# Minibinder mutations against a phage TIGR02594 family protein

A phenylalanine sat beside a leucine on a short helix of the target, a TIGR02594 family protein from an uncultured Caudovirales phage. Around this hydrophobic pair lay proline-bearing strand and lysine-bearing loops.

Target sequence: MKPQQTHLPNTPELMIQVALGEVGYVEGPKDNETKYGAFTKHNFQPWCGSFLMWCAKKAGVTIPNVVSVIDGMEAFKQLDRLREKPRVGDLAFFNFTKGPIPQHVGLVVEVNQAGVITCVEGNTSSKNQANGGQVEKKPRPTLFVLAYGRPKYTKPATEKVASDANN

Starting binder: SPEEQVRGFLELLEREGFPEPPGISRRDMADFLETMGADVDQYEASDEPAMRRFARVYRRFEREYLLR

In silico complex, binder last:
């Protein structure tokens, strides 16, 4: 008997559960070789977006193609689904340099306090590269987030703490 | 003062080439600065050069505005 699996498809809860289950995955044996890149048919290249496409497929979440972080953020914009403030389940589009061009993308799993979110991210590492990229859960200053792409999740009744009417 | 600390930190960020943070009020920045100390060691250990530079900016802010 399976006593758990309480999350419905197309919910932030299931998306996050899927992503957290992948923490500790390391690329390889070749550089940027991952099951996520294989899934998206974009293997052997940076894979932060492929990771989220893989998670979304597993969780039944419809998102634009974010394999290209640049094209992915633009696609959320065209759907009128970019937001300025974080919400759990958002895709955070990061820029670590000057300019409006995103360089990395992660899944928001917690909004800690003003200025800090926790993300699960593919193709990242907490140390200089001895191991290559990994799936990690880590805190991120919101100073580096250009925008939050907000998937159109099915809203369970328990998540009706609406900060506003924008879903 | 908190306003002076926020202004100083923002100036240090700009000097180090970090993007201007969008949509962050001075109050939110002050709250962020109060809690940053808990995470700065993780940023110092990061394999991302920008995060290490960010940690160094915070350490300089600490020395100039918090420690004496």
């Amino acid at each position: 008997m399976k006593p758990q699996q309480t999350h419905l498809p197309n919910t932030p809860e299931l998306m996050i559960q899927v992503a957290l289950g992948e923490v500790g995955y390391v690329e390889g044996p070749k550089d940027n070789e991952t099951k996520y890149g294989a899934f998206t048919k974009h293997n052997f290249q940076p894979w932060c977006g492929s990771f989220l496409m893989w998670c979304a497929k597993k969780a039944g979440v419809t998102i634009p193609n974010v394999v290209s972080v640049i094209d992915g953020m633009e696609a959320f914009k065209q759907l009128d689904r970019l937001r300025e403030k974080p919400r759990v389940g958002d895709l955070a589009f990061f820029n670590f340099t000057k300019g409006p061009i995103p360089q990395h993308v992660g899944l928001v799993v917690e909004v800690n306090q003003a200025g800090v979110i926790t993300c699960v991210e593919g193709n990242t590492s907490s140390k200089n590269q001895a191991n290559g990229g990994q799936v990690e859960k880590k805190p991120r200053p919101t100073l580096f987030v250009l925008a939050y792409g907000r998937p159109k999740y099915t809203k369970p009744a328990t998540e009706k703490v609406a900060s506003d009417a924008n879903n | 003062s908190p306003e002076e600390q926020v202004r100083g930190f923002l100036e240090l960020l700009e000097r180090e080439g970090f993007p201007e943070p969008p949509g962050i009020s001075r109050r939110d920045m002050a709250d962020f600065l109060e809690t940053m100390g808990a995470d700065v060691d993780q940023y110092e250990a990061s394999d991302e050069p920008a995060m290490r530079r960010f940690a160094r900016v915070y350490r300089r802010f600490e020395r100039e505005y918090l420690l004496r």

All structures and outcomes here were in silico predictions, with binding judged by a model's score for the interface rather than measured. Each candidate was compared with the parent sequence, the best design up to that point. Residues numbered up to 68 belong to the binder, and all higher numbers to the target.

## 1. Thr35→Ala and Glu48→Asp

Thr35→Ala with Glu48→Asp scored below the starting design, which remained the parent sequence. The mutations removed a hydroxyl from helix 2 and shortened an acid in the following loop. Neither design had a reliable pose, so contacts could not explain the drop.

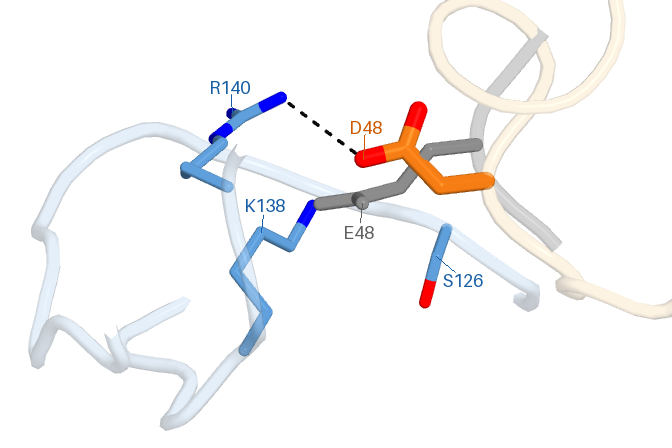
Glu48→Asp near target Ser126, Lys138 and Arg140, with the old binder laid onto the new pose (old side chain gray, new orange, target residues blue). Here and below, any dashes link polar atoms that lie close in one sampled model; the text goes by what most predictions agree on, which may be fewer bonds.

## 2. Gly23→Asn

Gly23→Asn left the score about level and was not kept. It put a polar side chain in the loop before helix 2, but the model still could not place the binder with confidence.

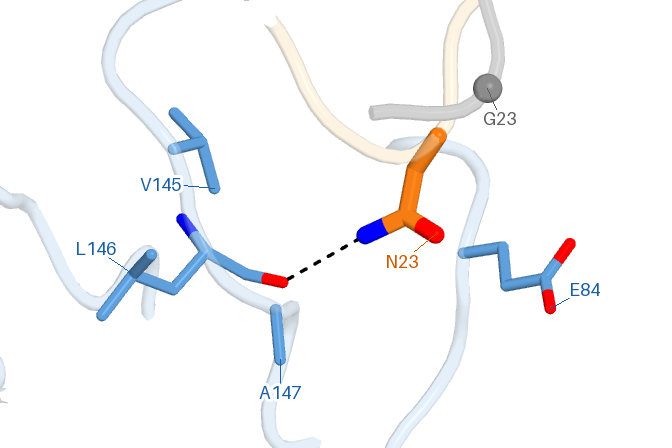
Gly23→Asn with target Glu84, Val145, Leu146 and Ala147.

## 3. Asp28→Glu and Tyr43→Trp

With Asp28→Glu and Tyr43→Trp, both in helix 2, the modelled interface improved, and the candidate became the parent sequence. A definite pose emerged. Glu28 formed a salt bridge with Lys85, while Trp43 lay against Val116, Pro139, Arg140 and Pro141 and hydrogen-bonded to the Pro139 backbone. A broad indole plausibly suited this proline-rich surface, though the two mutations shared the credit.

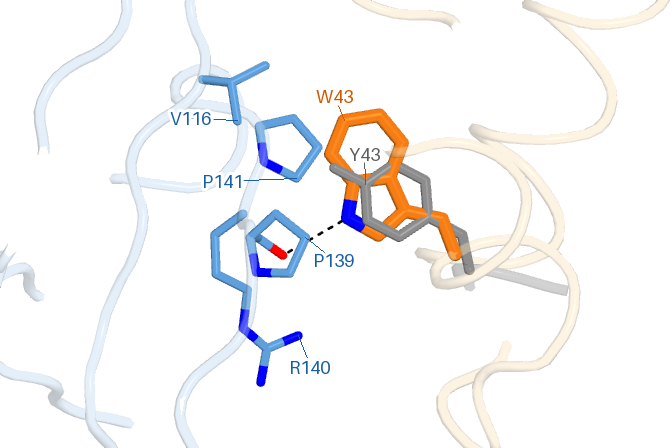
Tyr43→Trp with target Val116, Pro139, Arg140 and Pro141.

## 4. Asp47→Ser

Asp47→Ser made no real difference to the prediction and was set aside. In the loop after helix 2, aspartate had rested against Lys127. Serine instead hydrogen-bonded to the Ser125 backbone and met Gln129 through packing and its own backbone, apparently an even trade.

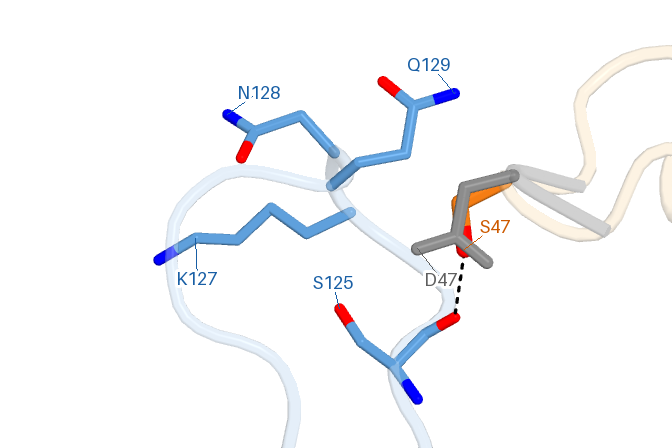
Asp47→Ser with target Ser125, Lys127, Asn128 and Gln129.

## 5. Phe54→Val

The Phe54→Val candidate was inferior by the score. From helix 3, the ring had covered Pro141, Leu143 and Phe144, and with valine the pose became uncertain. This parent sequence probably depended on that hydrophobic coverage, so Phe54 stayed.

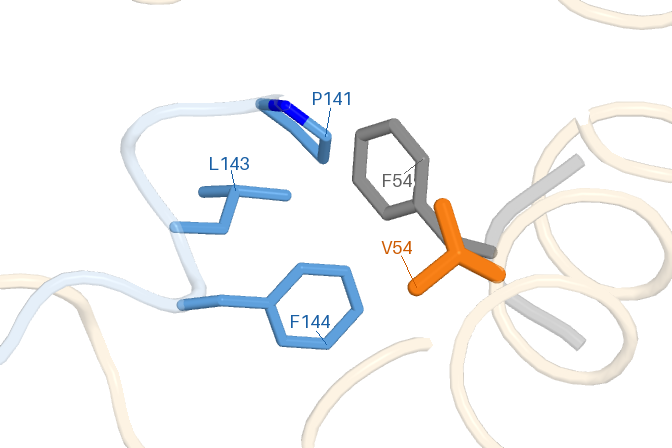
Phe54→Val with target Pro141, Leu143 and Phe144.

## 6. Asp31→Gly, Ala50→Ser and Met51→Leu

Together, Asp31→Gly, Ala50→Ser and Met51→Leu came out behind in the prediction and were dropped. Asp31 had only grazed Ala114. In helix 3, Ala50 had touched Phe96, and Met51 had lain against Phe96, Pro141 and Phe144. No dependable pose remained. Glycine might have loosened helix 2, or a hydroxyl and a branched side chain might have fitted the aromatic patch poorly.

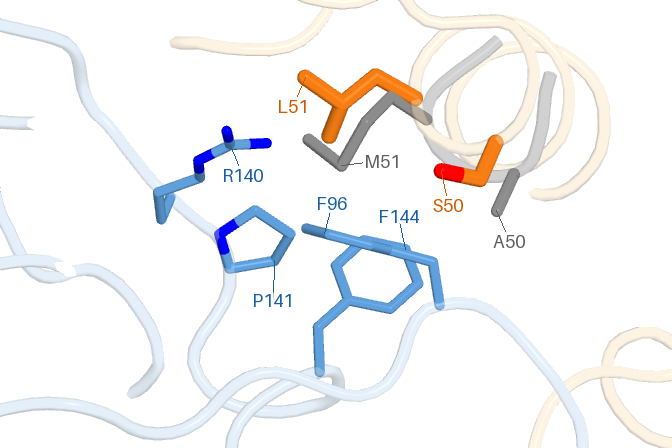
Met51→Leu and Ala50→Ser with target Phe96, Arg140, Pro141 and Phe144.

## 7. Phe18→Arg, Glu28→Leu and Glu48→Asp

The modelled interface deteriorated sharply with Phe18→Arg, Glu28→Leu and Glu48→Asp, and the parent sequence stood. Phe18, in the loop after helix 1, had packed against Phe144, while Glu28 and Glu48 had formed salt bridges with Lys85 and Arg140. The candidate had no clear pose. Charging a hydrophobic contact, removing one acid and shortening another could each have contributed.

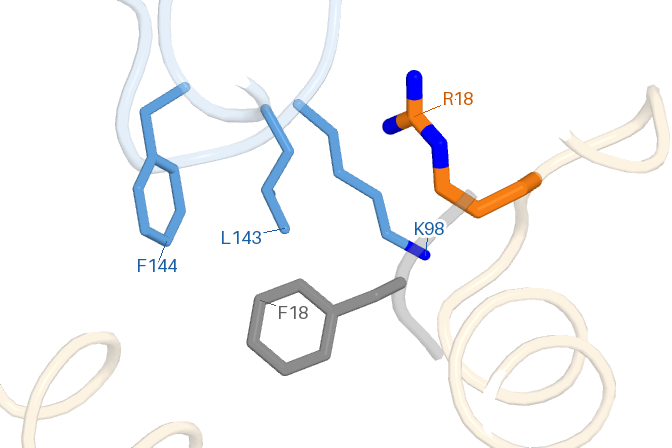
Phe18→Arg with target Lys98, Leu143 and Phe144, the variant laid onto the earlier design's pose.

## 8. Trp43→Met

Trp43→Met scored below the parent sequence and was discarded. Methionine was still hydrophobic but lacked the flat ring that had spanned Val116 and Pro139 to Pro141, and it had no side-chain NH for the Pro139 backbone. The pose became unreliable, suggesting that hydrophobicity alone was insufficient here.

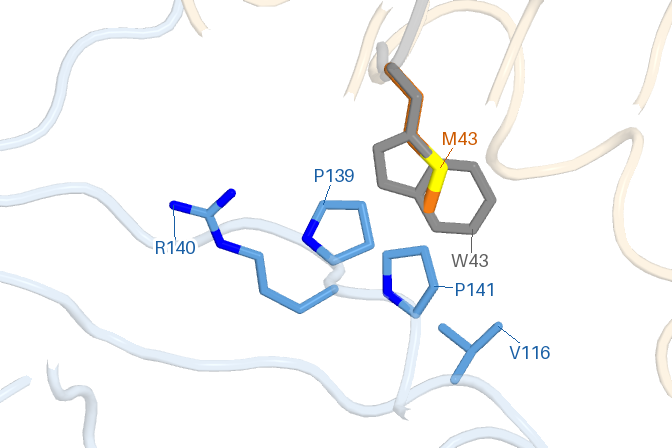
Trp43→Met with target Val116, Pro139, Arg140 and Pro141.

## 9. Phe32→Ile

Phe32→Ile roughly tied with the parent sequence and was not adopted. This helix 2 position kept its contacts with Ala114 and Gly115 but lost Val116. Meanwhile Met36 reached Leu143 and Asp39 settled against Val116, perhaps compensating for the missing ring.

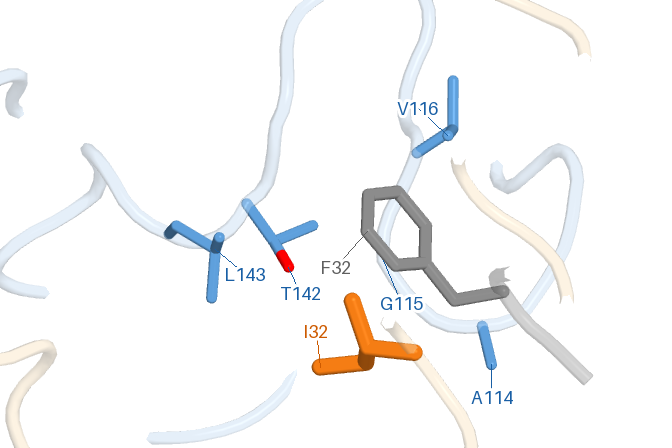
Phe32→Ile with target Ala114, Gly115, Val116, Thr142 and Leu143.

## 10. Gly23→Asn

On the current parent sequence, Gly23→Asn was superior by the score and was carried forward. Asparagine preserved glycine's backbone hydrogen bond to Lys85 and added packing against Glu84. The same mutation had been neutral in candidate 2, so it probably helped only once the binder had a settled pose.

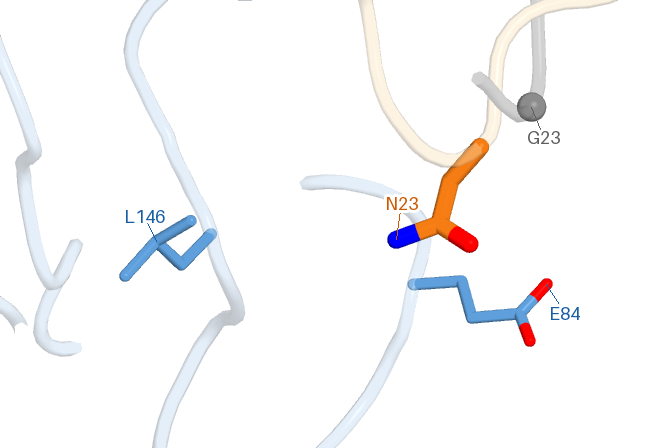
Gly23→Asn with target Glu84 and Leu146.

## 11. Asn23→Gly, Ile24→Leu and Asp39→Leu

Asn23→Gly, Ile24→Leu and Asp39→Leu came out far behind and were rejected. Asn23 had contacted Glu84 and Lys85, its loop neighbor Ile24 had packed against Leu143, and Asp39 in helix 2 had only brushed Gln113, Val116 and Pro139. The model lost confidence in the pose. Reverting position 23 undid an earlier gain, but glycine had supported a pose before, so the leucines probably contributed.

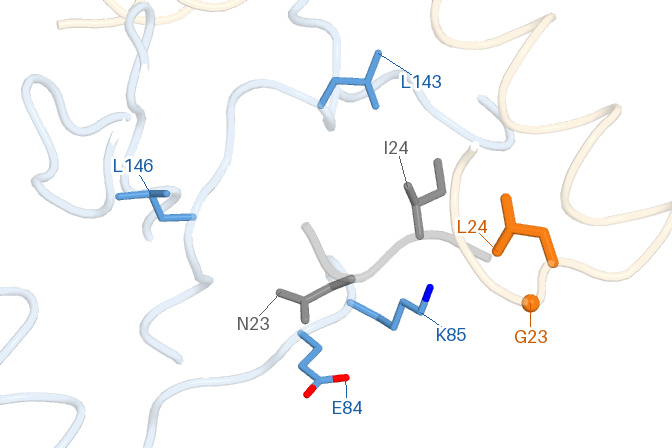
Ile24→Leu and Asn23→Gly with target Glu84, Lys85, Leu143 and Leu146, the variant laid onto the earlier design's pose.

## 12. Met36→Leu and Asp47→Ser

Pairing Met36→Leu with Asp47→Ser proved inferior by the score, and neither was kept. Met36 in helix 2 had no consistent target contact, and leucine only skimmed Val116. Asp47 had packed against Ser126 and Lys127 and bonded to the Lys127 backbone, whereas serine bonded to the Ser125 and Ser126 backbones and packed against Ser126. Serine's earlier neutrality cast some suspicion on Leu36, but the contacts gave no clear cause.

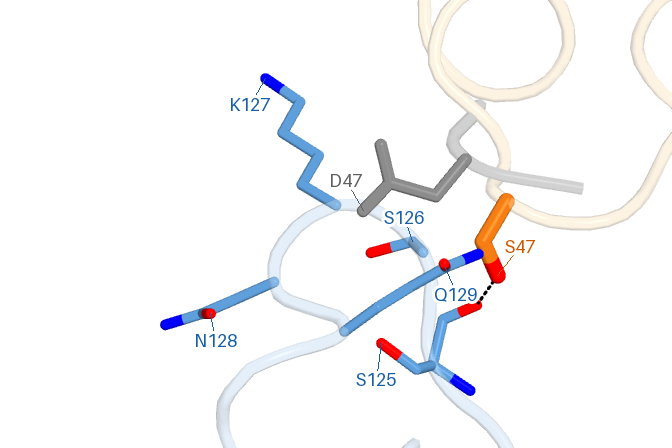
Asp47→Ser with target Ser125, Ser126, Lys127, Asn128 and Gln129.

## 13. Asp31→Glu

The score was essentially unmoved by Asp31→Glu, so the parent sequence stayed. The longer acid turned a glancing contact with Ala114 into packing, and Asp47 gained contacts with Gln129, including a backbone hydrogen bond. These additions brought no evident predicted benefit.

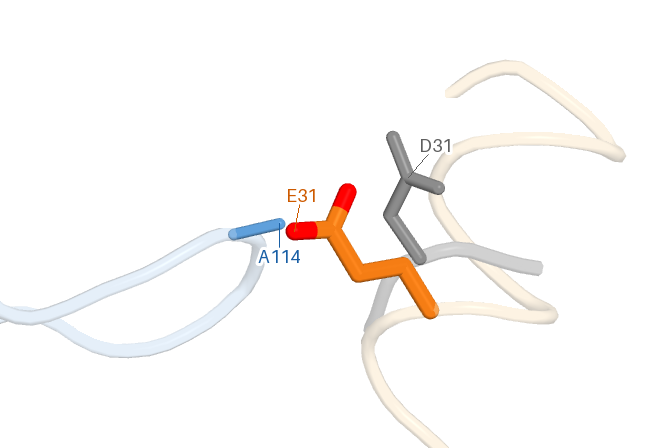
Asp31→Glu with target Ala114.

## 14. Phe18→Leu, Asp39→Phe and Asp47→Ser

The combination of Phe18→Leu, Asp39→Phe and Asp47→Ser scored above the parent sequence and replaced it. Leu18 kept the Phe144 contact. Phe39 packed against Asn112, Val116 and Pro139, where aspartate had made little contact, and Ser47 bonded to the Ser125 and Ser126 backbones while touching Lys127.

Elsewhere, Pro19 moved from Thr97 to Leu143, which Ile24 and Met29 left. Glu28 gained Ala114, and Thr35 hydrogen-bonded to Gln113. A ring on the nonpolar strand surface was a plausible source of the gain, though it was never tested alone.

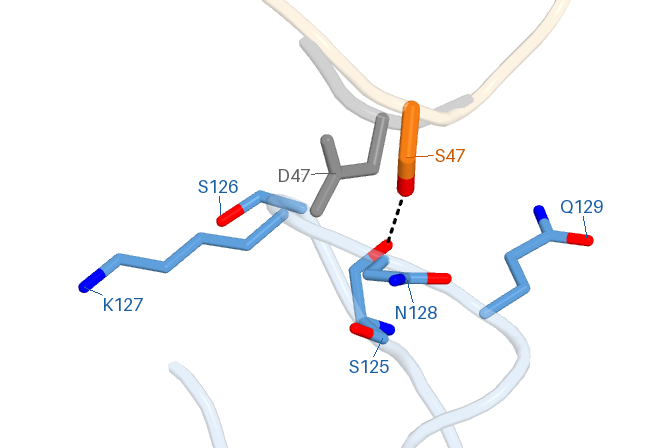
Asp47→Ser with target Ser125, Ser126, Lys127, Asn128 and Gln129.

## 15. Phe32→Met and Phe54→Val

Phe32→Met with Phe54→Val came out ahead in the prediction, and both were retained. Met32 held Ala114 and Gly115 but not Val116, and Val54 kept only Phe144. Thr35 gained packing against Gln113, while Phe39 lost Asn112, Trp43 its packing against Pro139, and Met51 its contact with Phe96.

These mostly lost contacts did not explain the gain. Valine had been unfavorable in candidate 5, so its effect seemed to depend on the surrounding sequence.

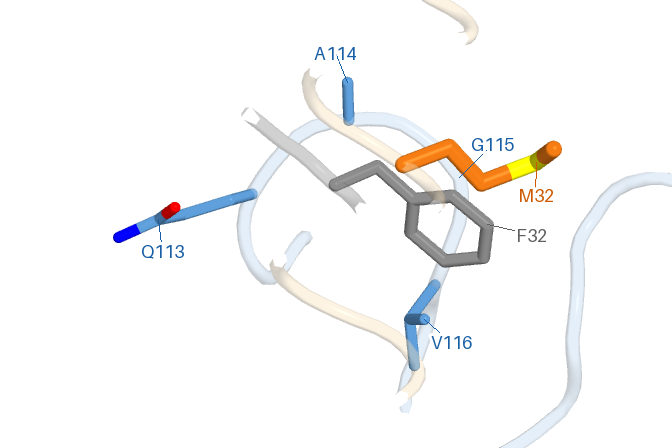
Phe32→Met with target Gln113, Ala114, Gly115 and Val116.

## 16. Glu14→Tyr

Glu14→Tyr scored far below the parent sequence and was abandoned. The helix 1 glutamate had formed a salt bridge with Lys98, which neutral tyrosine could not replace, and no trustworthy pose remained. The lost charge, the added bulk or both may have been responsible.

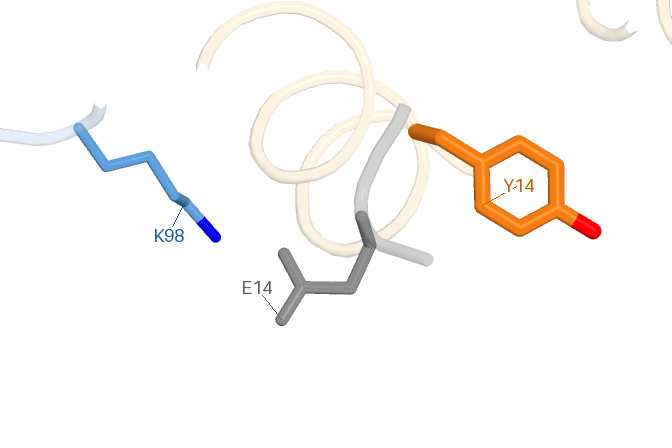
Glu14→Tyr with target Lys98, the variant laid onto the earlier design's pose.

## 17. Ala38→Arg

The modelled interface improved with Ala38→Arg, which entered the parent sequence. Alanine in helix 2 had made no lasting target contact, and arginine only just reached Asn112. Pro19 lost Phe144, and both Asn23's backbone bond and Glu28's salt bridge to Lys85 disappeared. The contacts left the improvement unexplained.

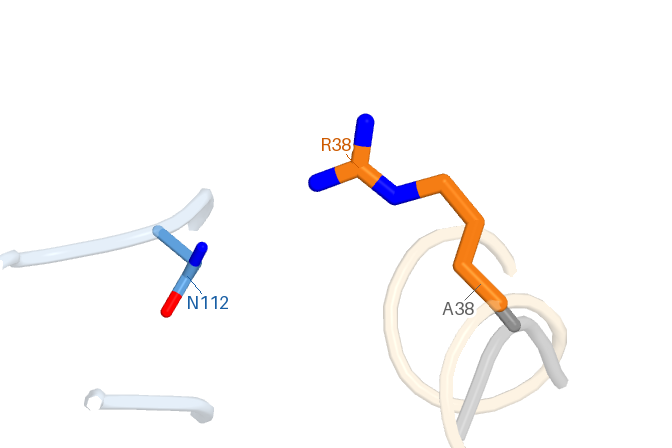
Ala38→Arg with target Asn112.

## The resulting design

Candidate 17 was the best overall, scoring far above the start with a confidently predicted interface. It carried Phe18→Leu, Gly23→Asn, Asp28→Glu, Phe32→Met, Ala38→Arg, Asp39→Phe, Tyr43→Trp, Asp47→Ser and Phe54→Val.

Final binder: SPEEQVRGFLELLEREGLPEPPNISRREMADMLETMGRFVDQWEASSEPAMRRVARVYRRFEREYLLR

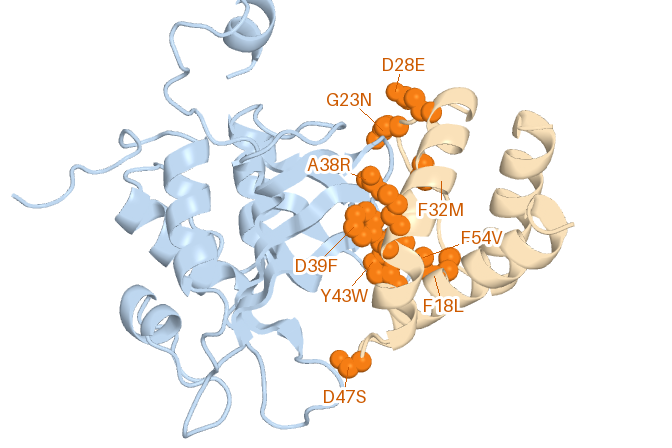
The final complex, with the target pale blue, the binder pale orange and side chains that differ from the start as orange spheres.

## What the predictions favored for this target

The predictions favored aromatic rings over the target's strands. Trp43 covered Val116, Pro139 and Pro141 and bonded to the Pro139 backbone, with Phe39 alongside on Asn112, Val116 and Pro139. Nonpolar side chains surrounded the target's helix: Leu13, Pro19 and Pro21 met Leu143, while Leu18, Ala50, Met51 and Val54 met Phe144. Positions 18 and 32 did not need rings, and Met32 sufficed at Ala114 and Gly115.

At the polar rim, the favored design paired Glu48 with Lys138 and Arg140, set Asn23 against Glu84 and bonded Ser47 to the Ser126 backbone. Glu14 appeared worth keeping, although its Lys98 bridge was not among the final contacts.

The clearest mutations to avoid were Trp43→Met and Glu14→Tyr, along with Phe54→Val in the early background. Arginine at 18, serine at 50 and aspartate at 48 appeared only in lower-scoring combinations, so they were suspect without being individually at fault.